Student: The target is a sialate O-acetylesterase domain-containing protein from Odontella aurita, possibly just one domain of it.

Target sequence: MTLANLTAYFPSIDTNFSVKLSGFAWHQGWNDGCDAQMTAEYEFNLANLIRDLRVDFDAPNLPVSIGVSGMAGYSPGRRTDIVNAQFAVANRTKYPEFAGNVASVETRNYLREPKPHSPSDFDYHWNNNAESLWLVGEAMGKAMVEMVLREERRDARGTAAFS

Starting design, a 90-residue minibinder: SDDDDVSLTFAGFAFTAERPLPDGNTEKVLILLYRGIGTTKKETIALFAAMVVEYIRSPEIDIVIFIEYTLEFTEEEYEELLAIALEAAS

A model of the two together, with the target as the first chain:
């Protein structure tokens, strides 16, 4: 989405407001884990998604909060491979350009038992368990707010230095 | 239904919009544009409200505006989300 596309959805913003993308939250990955090639490419595709957003929105330090795709708990195989790919993009040694503003939060411990404890047995939907979704949102939000506040402080210092 | 066959995807954008005010202060608003696929409104409310709580608990973040474009939340559902978040943050 570009700024032009955003103003099409929220036309009042374009008149008196300066708008920037200040955060991106991502929780996805089950379908990619269904295919060996998509699993193998997931880390590459996620890193490039982040780079594309940063370029497209002129936000080189865009905070990104990733809730890892933990719906299968600690099950070995491609489900864990997706989780590992999601942690890899937040690894500051492997992706120094993402250090400090891309965070992947653990979610595998938020899985709850299927029926009858949860509304369903559909693990790819967290068994439809609202507690699981709340815990995922809470973990992602805490990481996001920490990064957003840090970026706002950096921008404020930069603005003061030049004005 | 088709929802049962689609895995959960959640993507959310936060935009900061700013304008100067006549008194020299800056009006800053947070616009949240979230999309959930393969989930119910109840599940989306739980995840979204939990994320909103963290923004509310941070006193350095100014006015928050919540817009759920792709789920077409009714005014009542939006008010429920905000009430859940405010109660949890208190």

Where does it sit?

Tutor: The binder's first strand pairs with the target's backbone from Ser18 to His27, while its third strand lies against the target helix bearing Leu133, Trp134 and Gly137. All structures and changes in binding here are predictions, not measurements.

Student: What do E27Q and A50G do to the binder?

Tutor: Predicted binding is improved, making this candidate the running best. Gln27, in the second strand, loosens its contact with the target's Phe17. Gly50, in the third, only grazes the target's Trp134, Gly137 and Glu138, where alanine rested. Losing the methyl may ease crowding, but neither substitution is isolated.

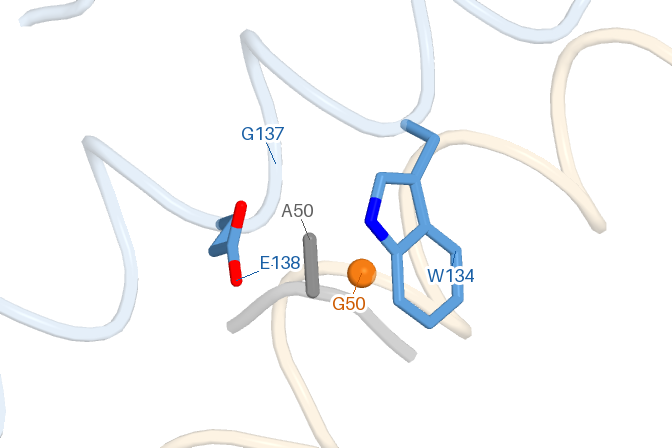
A50G beside the target's Trp134, Gly137 and Glu138, with the old side chain gray, the new orange and target residues blue. Dashes in these pictures mark polar contacts in a single prediction; the description keeps to bonds found in a majority of the models.

Student: How about Q27M, E43P and Y78N?

Tutor: This is expected to be a weaker binder, so the running best stays. Met27 restores contact with the target's Phe17, but Pro43 forfeits glutamate's hydrogen bonds to the target's His125 and Asn128, and proline may distort the third strand. Position 78, in the binder's helix, has no lasting target contact either way.

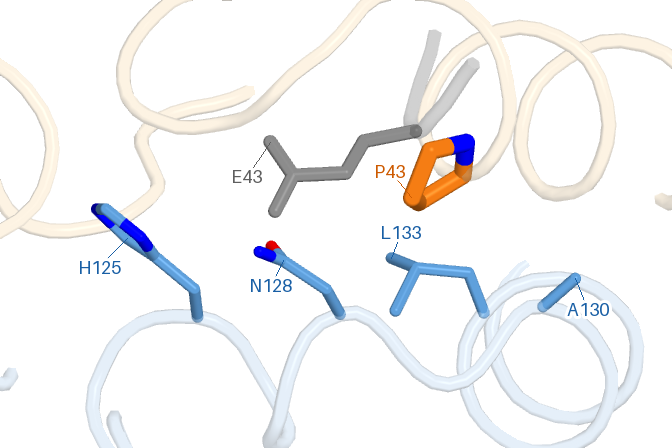
E43P near the target's His125, Asn128 and Leu133.

Student: And F15Y, E18S and V53Q?

Tutor: Predicted binding is essentially unchanged, and they are not kept. In the first strand, Tyr15 meets the target's Val19, Lys20 and Leu21 as phenylalanine did. Ser18 preserves backbone pairing and removes a like charge near the target's Glu152, without evident benefit. Gln53, like valine, touches the target's Trp134.

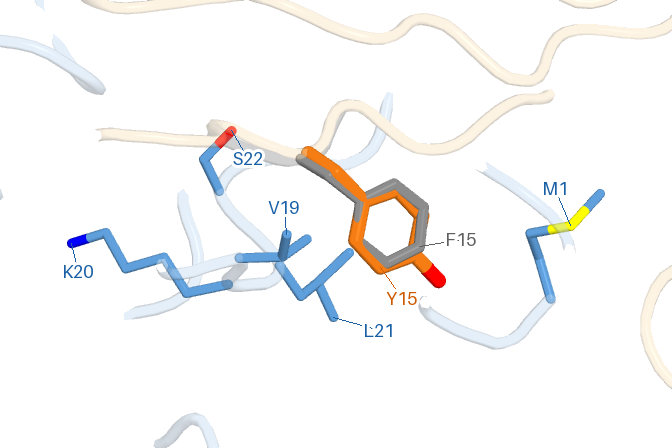
F15Y with the target's Val19, Lys20 and Leu21.

Student: What happens with F10K and L33V?

Tutor: They reduce predicted binding and are dropped. Lys10, in the first strand, still pairs with the target's His27 but loses the ring's contact with the target's Leu133. A charge probably suits that nonpolar spot poorly. Val33, like leucine, touches the target's Met1.

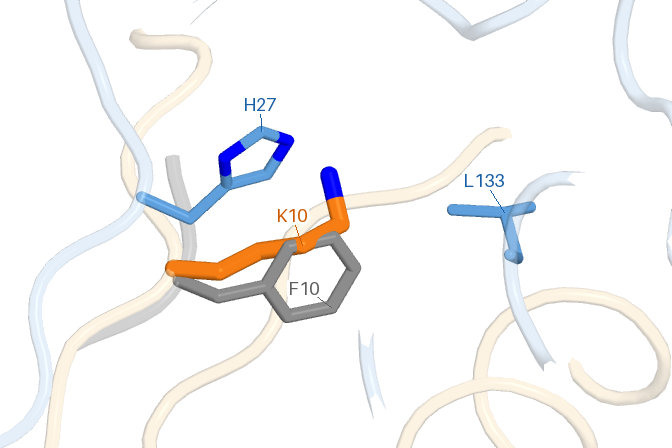
F10K near the target's His27 and Leu133.

Student: What about A14S with I65N?

Tutor: Predicted binding stays about level, so the running best stands. Ser14's hydroxyl adds hydrogen bonds to the target's Ser22 and Gly23, while Asn65, in the fourth strand, gives up isoleucine's contact with the target's Phe10. The effects may cancel, or both may be small.

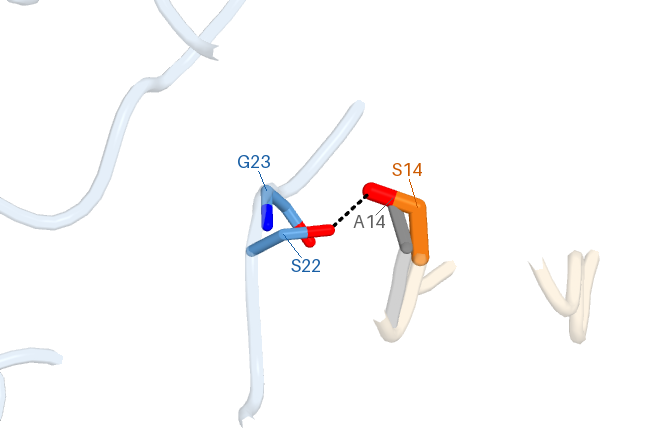
A14S beside the target's Ser22 and Gly23.

Student: How do R19K, G38L and I61G fare?

Tutor: The candidate is expected to be a stronger binder and becomes the running best. Lys19, in the first strand, retains contact with the target's Asn16 and Phe17 and adds a salt bridge to its Asp14. Leu38, in the second, trades a backbone hydrogen bond to the target's His125 for nonpolar contact with its Leu133. Gly61 brushes the target's Arg153 and Ala156, where isoleucine had no stable partner. The binder also shifts position, so credit cannot be assigned.

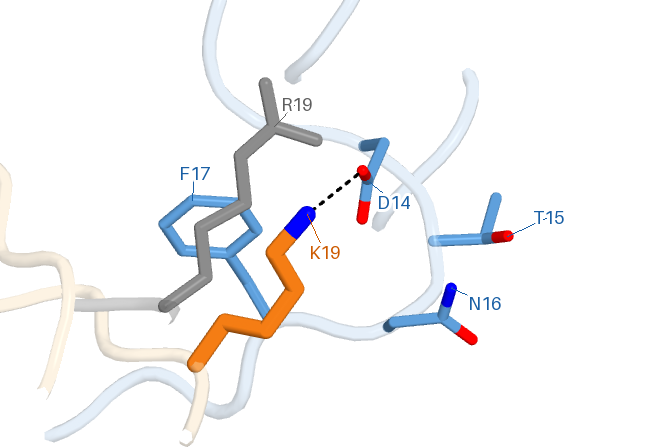
R19K with the target's Asp14, Asn16 and Phe17.

Student: And F13H, I84P and A89F?

Tutor: Predicted binding is reduced, and none is kept. His13 still meets the target's Leu21 and Phe24, but is more polar than those neighbours probably favor. Pro84 loses isoleucine's contacts with the target's Asn5, Leu6 and Tyr9, touching its Thr2 instead, and may kink the binder's helix. Phe89 retains alanine's partners.

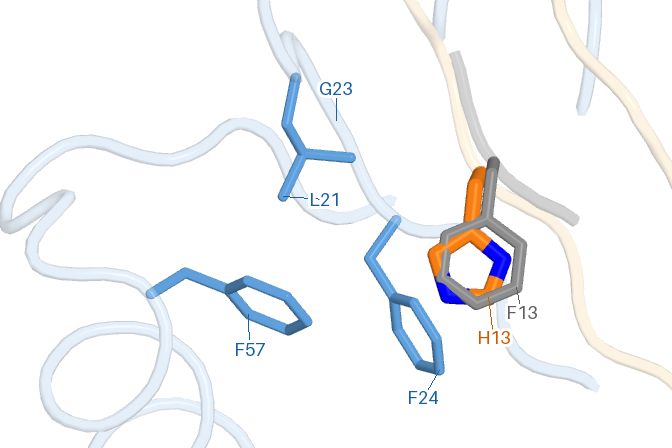
F13H near the target's Leu21 and Phe24.

Student: What comes of L8E, A46D and E80Y?

Tutor: A weaker binder is expected, so the running best holds. Glu8, in the first strand, hydrogen bonds to the backbone of the target's Gly29 and Trp30, but loses contact with its His27 and puts a charge beside its Met71. Asp46 loses alanine's faint touch on the target's Leu133, as do several better-seated binder neighbours, perhaps the greater cost. Tyr80 moves a hydrogen bond from the target's Tyr9 to its Asn5.

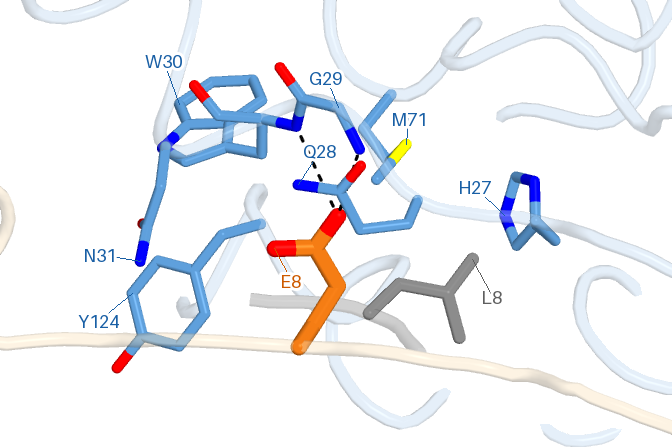
L8E among the target's His27, Gly29, Trp30 and Met71.

Student: How about Y34L and G36N in the second strand?

Tutor: Predicted binding is greatly reduced, and both are discarded. Tyr34 lay against the target's Gly137, whereas leucine just skims its Ala25. Asn36, like glycine, hardly reaches the target's Leu133. The binder's Leu47 and Ala49 also leave the target's Trp134, suggesting that the lost ring or the added bulk at 36 unsettles the sheet.

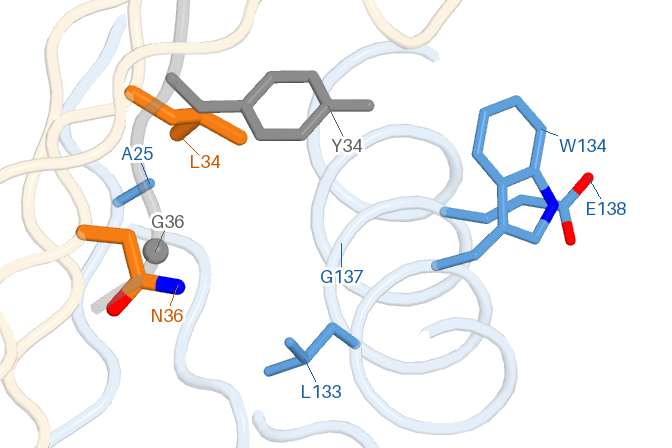
Y34L and G36N near the target's Ala25, Leu133 and Gly137.

Student: And G12Y with E18F in the first strand?

Tutor: They lower predicted binding and are not kept. Both preserve backbone pairing and add contacts, Tyr12 with the target's Ala25, Met140 and Gly141, and Phe18 with its Ser18, Val19 and Lys20. However, the binder's Phe10 leaves the target's Met140 and its Tyr34 leaves the target's Gly137, so the ring at 12 may act as a wedge.

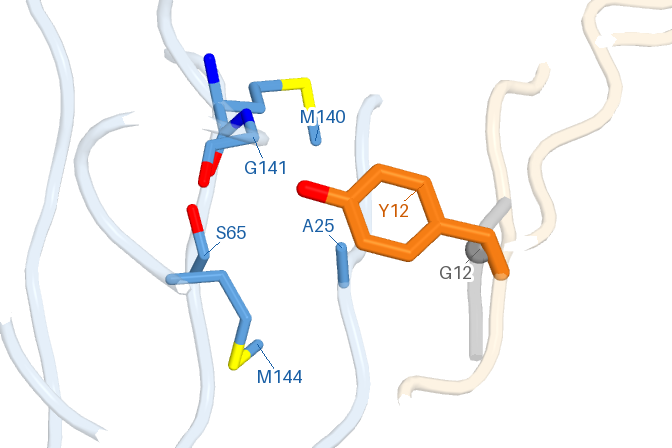
G12Y beside the target's Ala25, Met140 and Gly141.

Student: What do A49G and V52N do?

Tutor: This is expected to be a much weaker binder, leaving the running best in place. Gly49 loses alanine's contact with the target's Trp134. Asn52 still touches the target's Phe10, but offers that ring a polar amide instead of valine's hydrocarbon. Both substitutions may also destabilize the third strand.

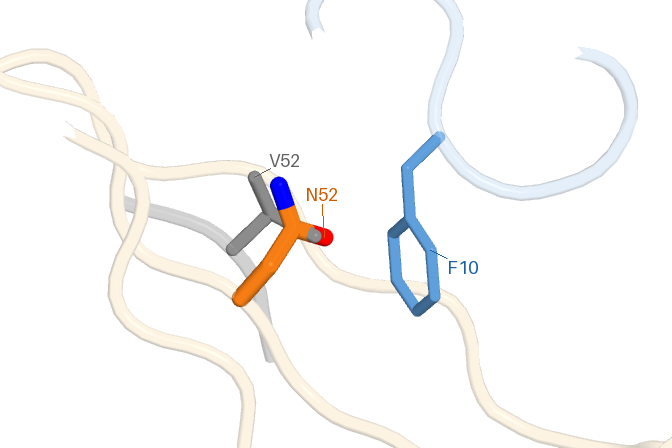
V52N next to the target's Phe10.

Student: What about I45L and L71K?

Tutor: Predicted binding is about the same, and neither is carried forward. Leu45, in the third strand, keeps the target's Ala130 and swaps its Leu133 for its Asn129. Lys71, in the fourth, gives up only marginal contacts with the target's Phe10 and Trp134, so probably little is lost.

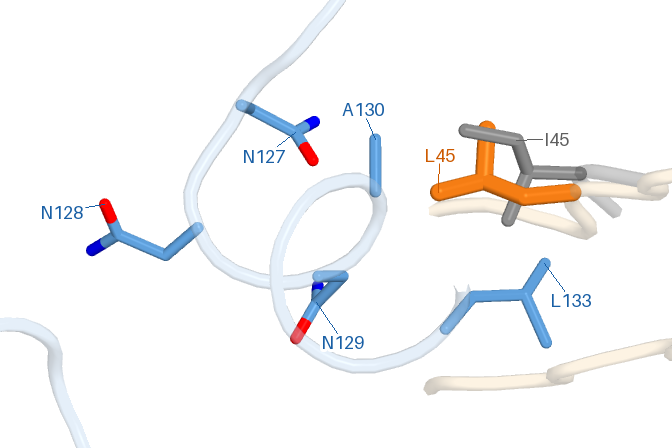
I45L near the target's Asn129, Ala130 and Leu133.

Student: How do M51L and G61Y fare?

Tutor: Predicted binding falls sharply, so both are dropped. Met51, in the third strand, rested against the target's Glu138 and Gly141, while branched leucine scarcely reaches Gly141. Tyr61 finds no lasting partner where glycine brushed the target. The binder shifts, and its Leu38 and Ile45 leave the target's Leu133. Either substitution could be responsible.

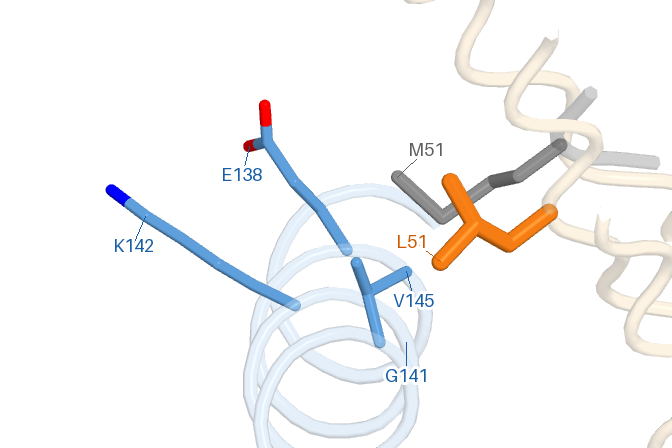
M51L beside the target's Glu138 and Gly141.

Student: And L32F with Y34F?

Tutor: Predicted binding is improved, and this candidate becomes the running best. Leu32, in the second strand, touched the target's Gly141; phenylalanine also reaches its Ala25, Met140 and Met144. Phe34 keeps the target's Gly137 and adds its Trp134. Flat rings plausibly suit a helix face left open by glycines, though their separate contributions are unknown.

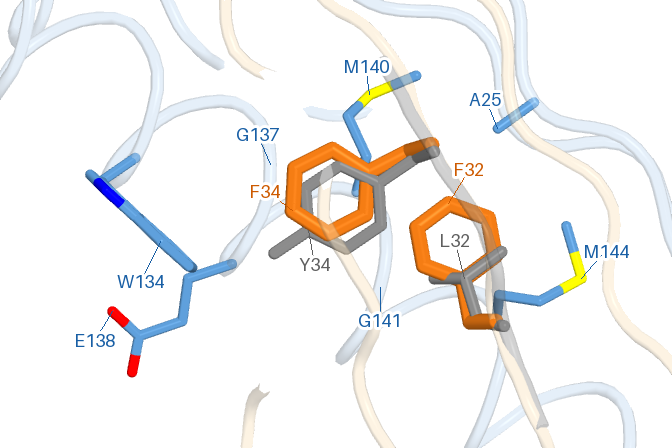
L32F and Y34F with the target's Ala25, Trp134, Gly137, Met140, Gly141 and Met144.

Student: What happens with G12M and V29F?

Tutor: A weaker binder is expected, and the running best stays. Met12 adds contact with the target's Ala25 and Gly141, while Phe29, in the second strand, extends from the target's Ile13 to its Ser12 and Phe17. Yet the binder's Leu8 loses its hydrogen bond to the target's His27 and its contact with Met71. As with tyrosine, bulk at 12 may disturb the first strand.

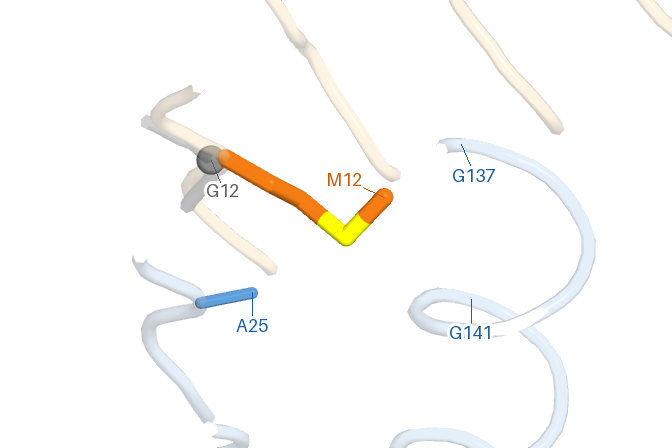
G12M near the target's Ala25 and Gly141.

Student: Which design is best overall?

Tutor: The one carrying E27Q, A50G, R19K, G38L, I61G, L32F and Y34F. It is expected to be a much stronger binder than the start, and its predicted interface is confident.

Final sequence: SDDDDVSLTFAGFAFTAEKPLPDGNTQKVLIFLFRGILTTKKETIALFAGMVVEYIRSPEGDIVIFIEYTLEFTEEEYEELLAIALEAAS

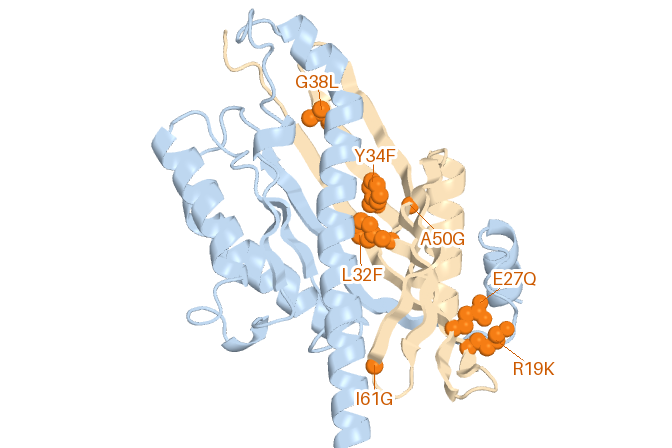
The whole final complex, with the target pale blue, the binder pale orange and side chains differing from the start as orange spheres.

Student: What does this target want from a binder?

Tutor: The predictions favor a first strand paired along the target's backbone, with nonpolar Leu8, Phe10 and Phe13 and no side chain at 12. Against the target's helix, they favor the binder's aromatic Phe32 and Phe34, nonpolar Leu38, small Ala49 and Gly50, and flexible Met51. The binder's Val52 and Ile84 supply nonpolar contacts near the target's N-terminus, and its Lys19 complements the target's Asp14.

They disfavor charged or polar replacements at binder positions 8, 10, 13 and 52, proline at 43 or 84, losing the ring at 34, and bulk at 12 or 61. Because substitutions always came together, these preferences are inferences, and extra contacts alone do not ensure better predicted binding.